# Designing a minibinder against a CoA-binding domain protein

The target is a CoA-binding domain-containing protein from Euryarchaeota, or possibly one domain of it.

Target sequence: MDDSDTADPDATDPDTADSNSTDPDATGPDPSAPLETRMDALLDAETVAVVGCSRTPEKAAHRIPKYLQENGYRIVPVNPSADTILDEPAYDSLTEVPRDITIDVVDVFRPSEAVPGVVDDVLERREVVGDVDGLWLQLGIRNDDAAERAAAAGVAVVQDRCMKVEHERLR

Starting binder, 73 residues: SLDEIVRRLMDPDVPLSPAERIDLRISLYEELAERARRLGRPDLDIREGIERLYREAREEARRRREAALAAAQ

Backbone model:
């Protein structure tokens, strides 16, 4: 049976395995993909570092990471004002997270004007450790210039979206 | 509660720090998304609904300001 009507030969497709990719992590989330595709890819993370994570149970920066933790994500809190959040060690900065913890996505609960500094830390961590394929700015947080810097370096960025709400919708 | 979130966020006379505003915006979105799920409509465009609420609040504030100026002449 010649069933070329199913002829999407993805195993040897030059477009998916071709050598014109210069990024060793070309199989990670695509920074230039449509928003829904970027969100879906970032929700496949195993470990999420939460910059601006709160120890205060009533705040979204505590409730949202708690939801993610309850749904199978490893949470790495980043908050210099706390030693422990959500029963996890909290670190003073993203670059101080031990190298033996692989961070897939950085989830940000900081005001938009703080985002350039977070991107600086993400890019430093990528250079030193080689991790962090995604950056998620929570709802109400947007910095287009910083997001463009991260995307140019190969980081898939989502802005102005709630990770919990999108997880509930897409998973 | 949803009523409390809306009161604090939509009232132009309530001062909010940037961090408080972020927290309330996320909480509003989260609460509305939960209500959409309970109604069996997780596909509803919560973002558009919230933006309409903001537009209506700004229009109401503008009308109040115009009425106050007219009354003060």
């Amino acid at each position: 049976m010649d069933d070329s009507d199913t002829a999407d030969p993805d195993a040897t497709d030059p477009d998916t395995a071709d050598s014109n990719s210069t990024d060793p992590d070309a199989t990670g989330p695509d920074p230039s993909a449509p928003l829904e595709t970027r969100m879906d890819a970032l929700l496949d993370a195993e470990t999420v570092a939460v910059v601006g994570c709160s120890r205060t149970p009533e705040k979204a920066a505590h409730r949202i990471p708690k939801y993610l933790q309850e749904n199978g994500y490893r949470i790495v809190p980043v908050n210099p004002s706390a030693d422990t959040i959500l029963d996890e060690p909290a670190y003073d900065s993203l670059t101080e997270v031990p190298r033996d913890i692989t961070i897939d996505v950085v989830d940000v609960f900081r005001p938009s004007e703080a985002v350039p500094g977070v991107v600086d830390d993400v890019l430093e961590r990528r250079e030193v450790v080689g991790d962090v394929d995604g950056l998620w700015l929570q709802l109400g947080i947007r910095n287009d210039d910083a997001a463009e810097r991260a995307a140019a370096a190969g980081v898939a960025v989502v802005q102005d979206r709630c990770m919990k709400v999108e997880h509930e919708r897409l998973r | 509660s949803l009523d409390e979130i809306v009161r604090r966020l939509m009232d132009p006379d309530v001062p909010l720090s940037p961090a408080e505003r972020i927290d309330l915006r996320i909480s509003l979105y989260e609460e509305l998304a939960e209500r959409a799920r309970r109604l069996g409509r997780p596909d509803l465009d919560i973002r558009e609904g919230i933006e309409r609420l903001y537009r209506e609040a700004r229009e109401e504030a503008r009308r109040r300001r115009e009425a106050a100026l007219a009354a003060a002449q």

The site combines nonpolar target residues (Ala60, Ile64, Phe109, Pro111, Leu139, Ile141, Cys162 and Val165) with charged ones (Arg63, Asp160, Arg161, Lys164 and Glu168). The binder meets it mainly through helix 2, while its Arg47 reaches over from helix 3.

All structures and binding effects here are computed, not measured. Each trial mutates the best design so far, called the parent, and mutations always refer to the binder.

## Trial 1: I26E

I26E, in helix 2, is predicted to be damaging. The binder's Ile26 rests against target Ala60, Ile64, Phe109 and Leu139. Glutamate loses Ile64 but reaches target Cys162 and hydrogen-bonds to Gln138 and the Leu139 backbone. Elsewhere, binder Tyr29 loses Cys162, and binder Asp45 gains a salt bridge to target Arg161. In this parent, the new bonds may not repay the cost of placing a charge among nonpolar groups.

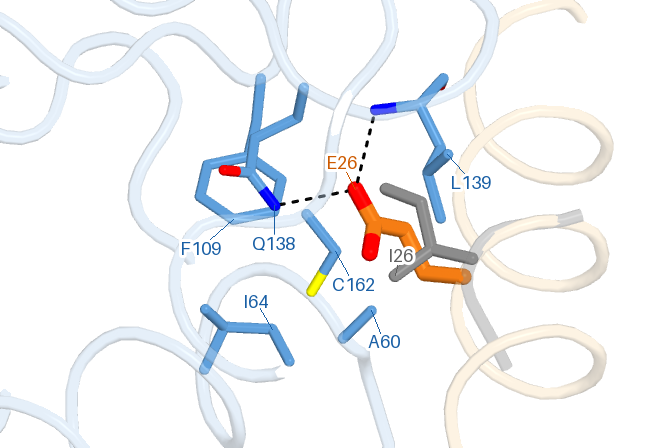
I26E, with the old side chain gray, the new one orange, and target residues including Ile64, Gln138 and Leu139 blue. In every panel, a dashed line is a polar contact in that particular model; a bond that most other predictions lack is treated as absent in the text.

## Trial 2: D23P

D23P gives a far poorer predicted binder. Binder Asp23 hydrogen-bonds to the backbone of target Ala60, whereas the mutant cannot be placed reliably on the target. Proline cannot make that bond and, lacking a backbone NH, probably disturbs helix 2.

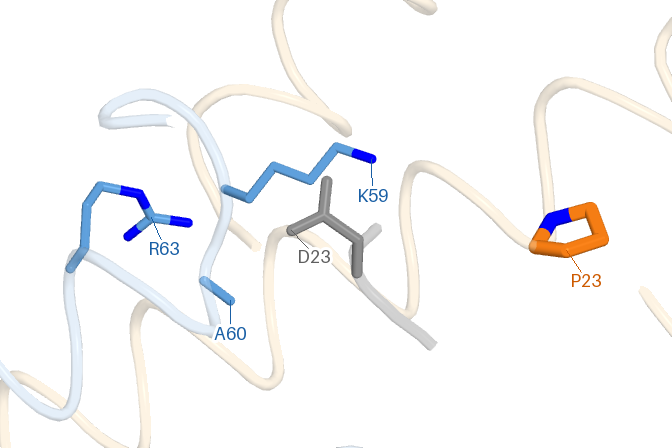
D23P overlaid on the parent's pose, near target Lys59, Ala60 and Arg63.

## Trial 3: I26V

The I26V mutant is a poorer predicted binder. Valine keeps target Ala60, Ile64 and Leu139 but no longer reaches Phe109. Binder Ile22 and Tyr29 also lose target Pro111 and Cys162, respectively. Looser packing seems to outweigh a new salt bridge from binder Asp23 to target Arg63.

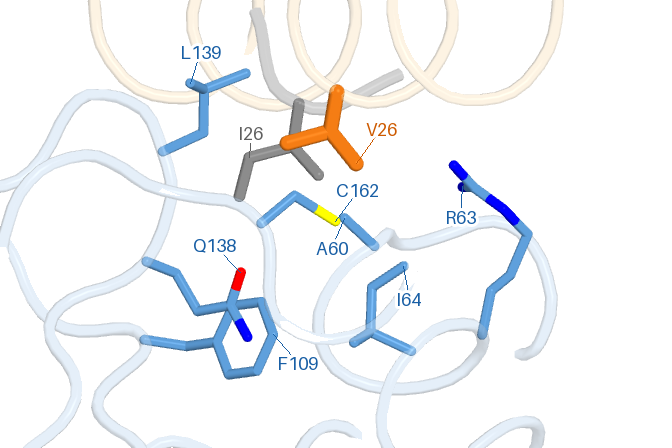
I26V among target Ala60, Ile64, Phe109 and Leu139.

## Trial 4: I22F, D23E and Y29R

Together, I22F, D23E and Y29R are predicted to be severely damaging. In the parent, Ile22 lies against target Pro111 and Ile141, Asp23 bonds to target Ala60, and Tyr29 covers target Leu139, Cys162 and Val165. No dependable complex emerges for the mutant. Extra bulk or a charge on a nonpolar patch could be responsible, but the effects cannot be separated.

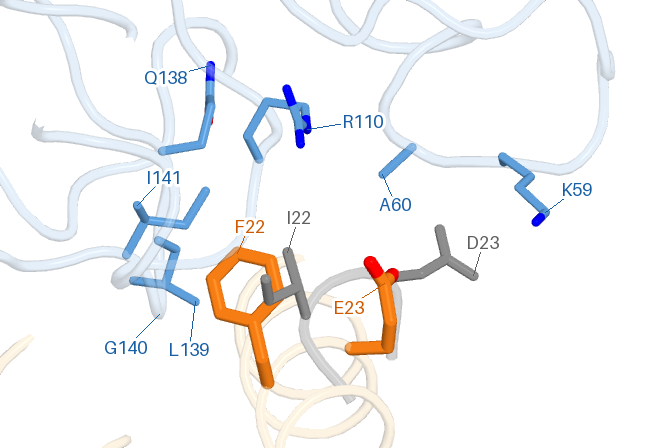
I22F and D23E overlaid on the parent's pose, near target Ala60, Arg110 and Ile141.

## Trial 5: I26M

I26M is predicted to be damaging. Methionine trades target Ile64 for Gln138 and Cys162, while binder Ile22 loses both target Pro111 and Ile141. The longer side chain may shift helix 2, at a cost that new binder contacts with target Asp160 and Arg161 do not offset.

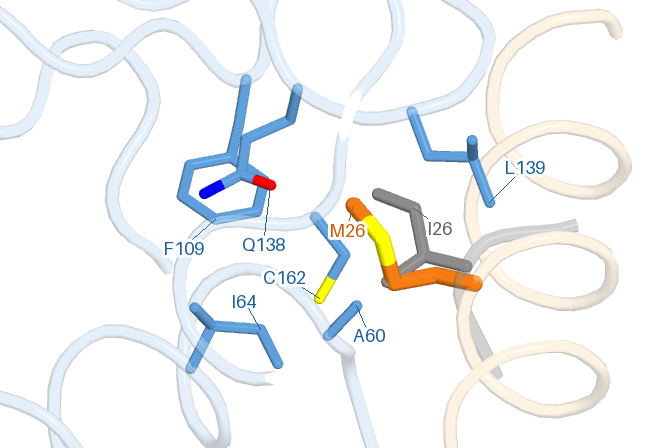
I26M beside target Ile64, Gln138, Leu139 and Cys162.

## Trial 6: R37Q

R37Q yields a poorer predicted binder. Arg37, in the binder's helix 2, lies against target Glu168 and forms a salt bridge with it. Glutamine, shorter and neutral, makes no lasting target contact, so the lost charge pair is the likely cause.

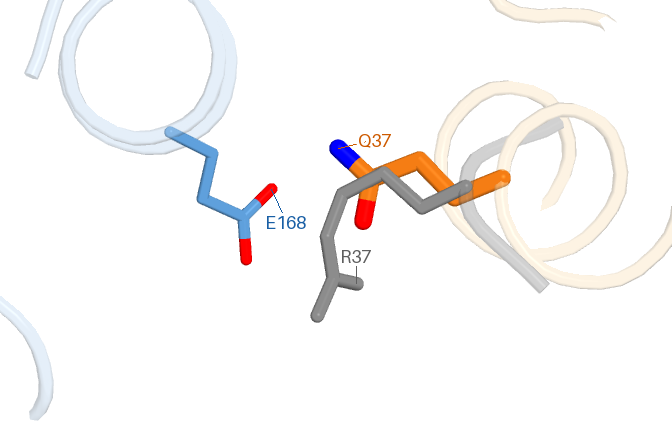
R37Q and target Glu168.

## Trial 7: Y29I, E34R and R47D

Combining Y29I, E34R and R47D is predicted to be very damaging, and leaves the binding mode uncertain. E34R could relieve repulsion from target Glu168, but Y29I removes the ring covering target Leu139, Cys162 and Val165. R47D also replaces the salt bridge to target Asp160 with a like-charge pairing. Either loss might dominate.

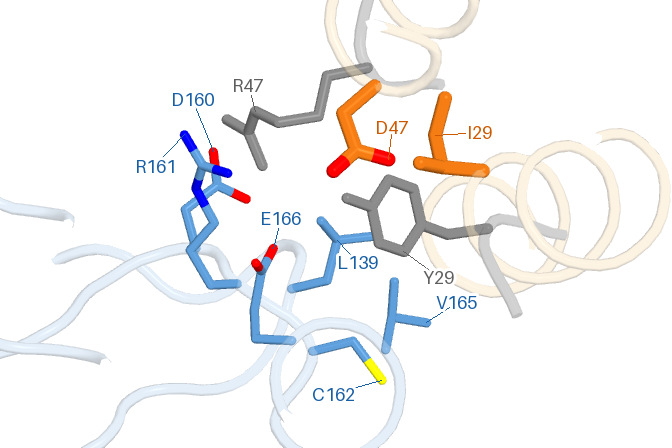
R47D and Y29I overlaid on the parent's pose, near target Leu139, Asp160 and Val165.

## Trial 8: A19E

A19E is predicted to be advantageous and is carried forward. Binder Ala19, early in helix 2, has no persistent target contact, whereas glutamate reaches target Pro111. No salt bridge appears, so the benefit may come from its methylene groups resting on the proline ring.

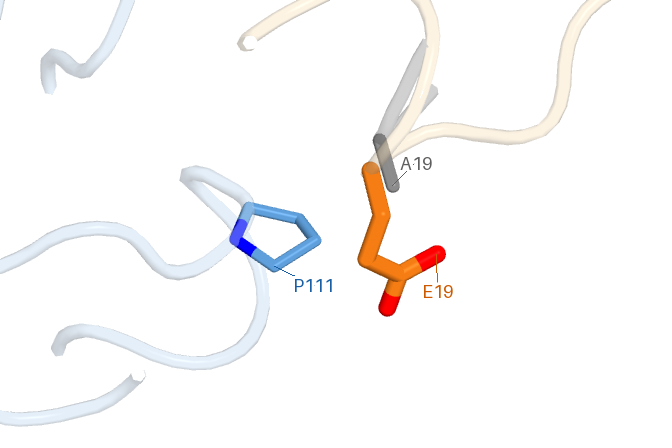
A19E and target Pro111.

## Trial 9: I22T, R25M and R37I

With I22T, R25M and R37I, the design is a much poorer predicted binder. The parent's Ile22 contacts target Arg110, Pro111 and Ile141, its Arg25 grazes target Leu139 and Gly140, and its Arg37 pairs with target Glu168. The mutant has no convincing placement, perhaps because it gives up nonpolar packing and a salt bridge at once.

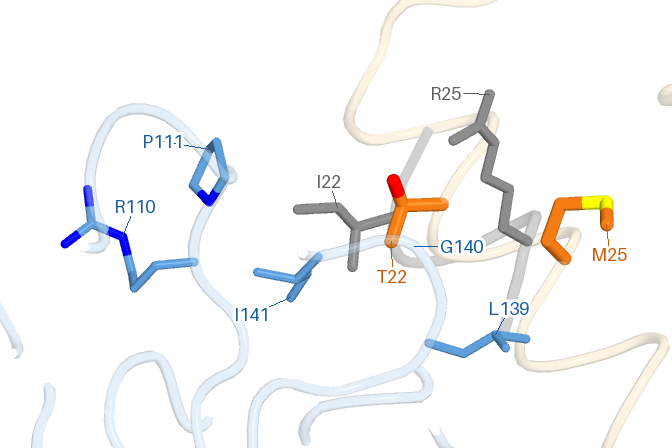
I22T and R25M near target Pro111, Leu139, Gly140 and Ile141.

## Trial 10: I26E, E30T and P42E

I26E, E30T and P42E together make a better predicted binder, and all three join A19E in the parent. Binder residue 26 keeps target Ala60 and Leu139, loses Phe109, and gains Ile64, Cys162 and a hydrogen bond to Gln138. Binder residue 30 gives up salt bridges to target Arg63 and Lys164 for glancing contacts. The binder's loop residue 42 makes no stable contact before or after, while its Arg47 gains target Leu139.

I26E alone is predicted to be damaging in trial 1, so context matters. Binder positions 26 and 30 lie one helical turn apart, and removing one carboxylate may make the other easier to accommodate. No variant isolates that effect.

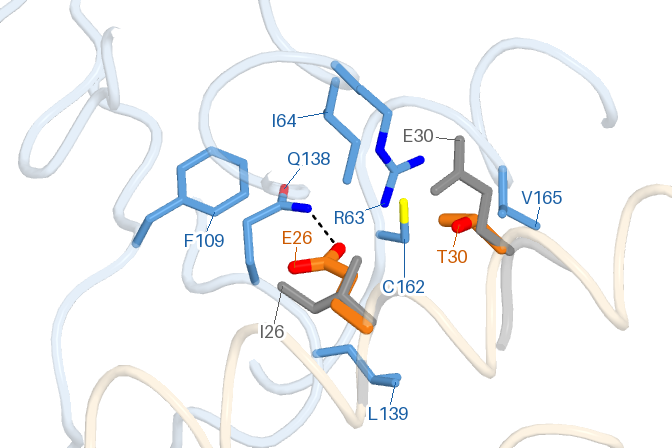
I26E and E30T among target Arg63, Ile64, Gln138 and Cys162.

## Trial 11: R25K

R25K is predicted to be tolerated, with no clear gain, so the parent stays. Binder Arg25 sits against target Gly140, while lysine only brushes target Leu139. The Gly140 contact apparently matters little, at least when the positive charge is kept.

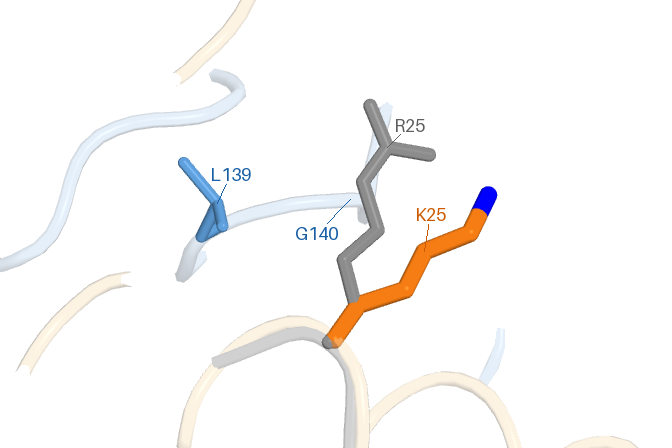
R25K beside target Leu139 and Gly140.

## Trial 12: E19I, D23N and E26D

The combination of E19I, D23N and E26D is predicted to be severely damaging. In the parent, Glu19 touches target Pro111, Asp23 engages target Lys59 and Ala60, and Glu26 bonds to target Gln138. The mutant's position is unresolved. Aspartate may be too short to reach Gln138, though either of the other mutations could contribute.

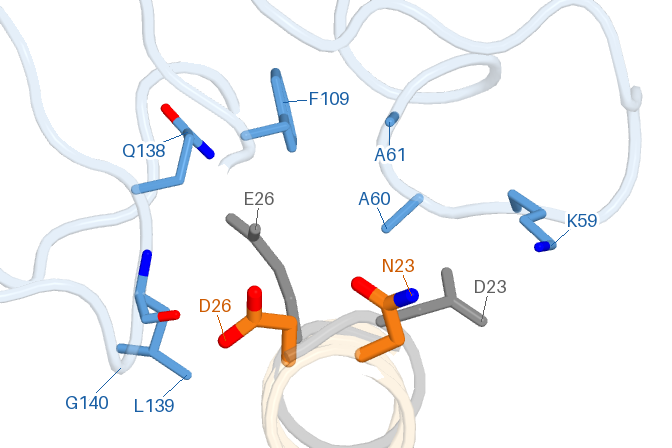
E26D and D23N overlaid on the parent's pose, near target Lys59, Ala60 and Gln138.

## Trial 13: T30V

Predicted binding is essentially unchanged by T30V, which is not kept. Binder Thr30 skims target Arg63, Ile64, Cys162 and Val165. Valine settles against target Lys164, while binder Ser27 loses its hydrogen bond to Arg63. The gain and loss may cancel.

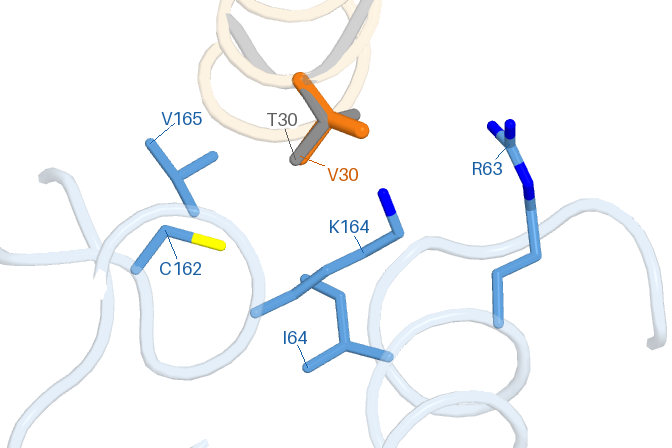
T30V near target Arg63, Lys164 and Val165.

## Trial 14: R47Q

R47Q produces a far poorer predicted binder. Binder Arg47 lies against target Leu139 and Arg161 and forms a salt bridge with Asp160. Glutamine offers only a hydrogen bond to Asp160. Arginine's charge and reach seem to matter much more than its repulsion from Arg161, and a new bond from binder Glu26 to the target's Leu139 backbone does not compensate.

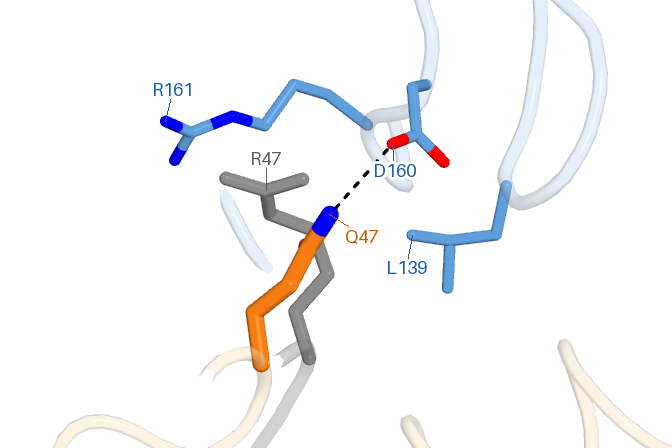
R47Q beside target Leu139, Asp160 and Arg161.

## Trial 15: E26S

E26S is predicted to be damaging. Serine loses glutamate's hydrogen bond to target Gln138 and its contact with Cys162, and scarcely reaches target Ala60, Ile64 and Leu139. It probably leaves this central space underfilled.

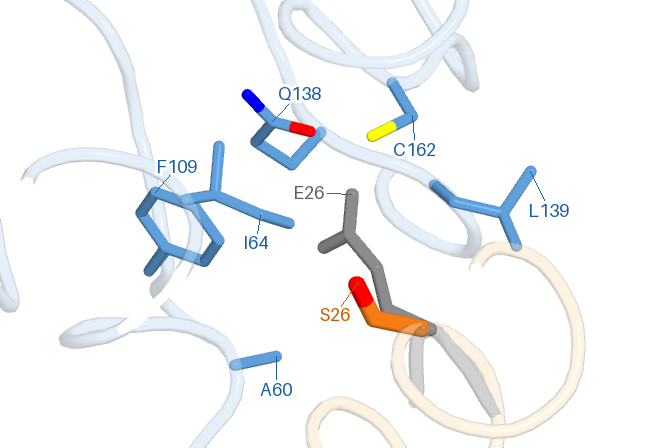
E26S among target Ala60, Ile64, Gln138 and Leu139.

## Trial 16: R58H

R58H is predicted to be advantageous and is kept. Neither arginine nor histidine at this position in the binder's helix 3 makes a sustained target contact, so the contacts do not explain the gain.

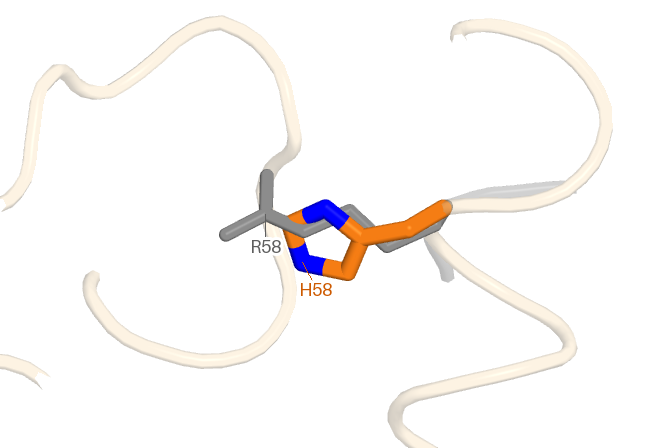
R58H, with no target residue near enough to draw.

## The final design

The best design carries A19E, I26E, E30T, P42E and R58H. It is a far better predicted binder than the starting design, and its interface is modelled with confidence.

Final binder: SLDEIVRRLMDPDVPLSPEERIDLRESLYTELAERARRLGREDLDIREGIERLYREAHEEARRRREAALAAAQ

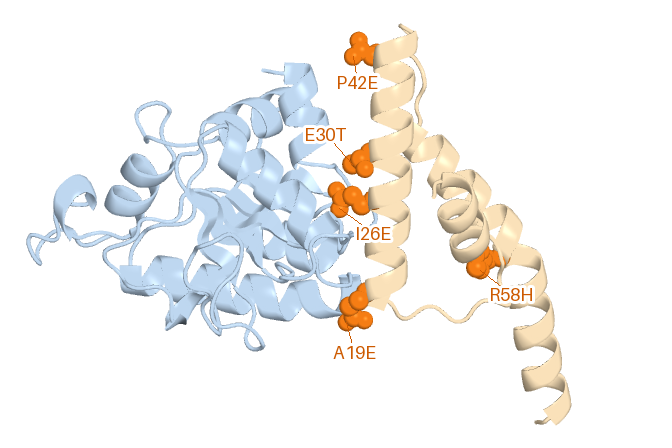
The final complex, with the target pale blue, the binder pale orange, and side chains that differ from the start as orange spheres.

## What this target wants from a binder

The predictions favor a helix that covers the nonpolar surface around target Leu139, supported by an arginine at binder position 47 that pairs with target Asp160. Even glutamine is a very poor predicted substitute there.

At binder position 26, they favor a glutamate reaching target Gln138, but only alongside the other mutations, possibly because position 30 is then neutral. Threonine and valine serve about equally at 30. In the starting context, isoleucine at 26 is preferred to glutamate, valine or methionine.

On either side, binder Ile22 and Tyr29 supply nonpolar packing and Asp23 bonds to the target backbone, although 22 and 29 are never mutated alone. Glutamate is favored over alanine at binder position 19, and 25 accepts arginine or lysine. Arginine is preferred to glutamine at binder position 37 in the starting design, though its salt bridge is not among the final contacts.

The predictions argue against proline at binder position 23, a small side chain at 26, loss of the positive charge at 47, and replacing the nonpolar contacts at 22 or 29 together with other interface residues.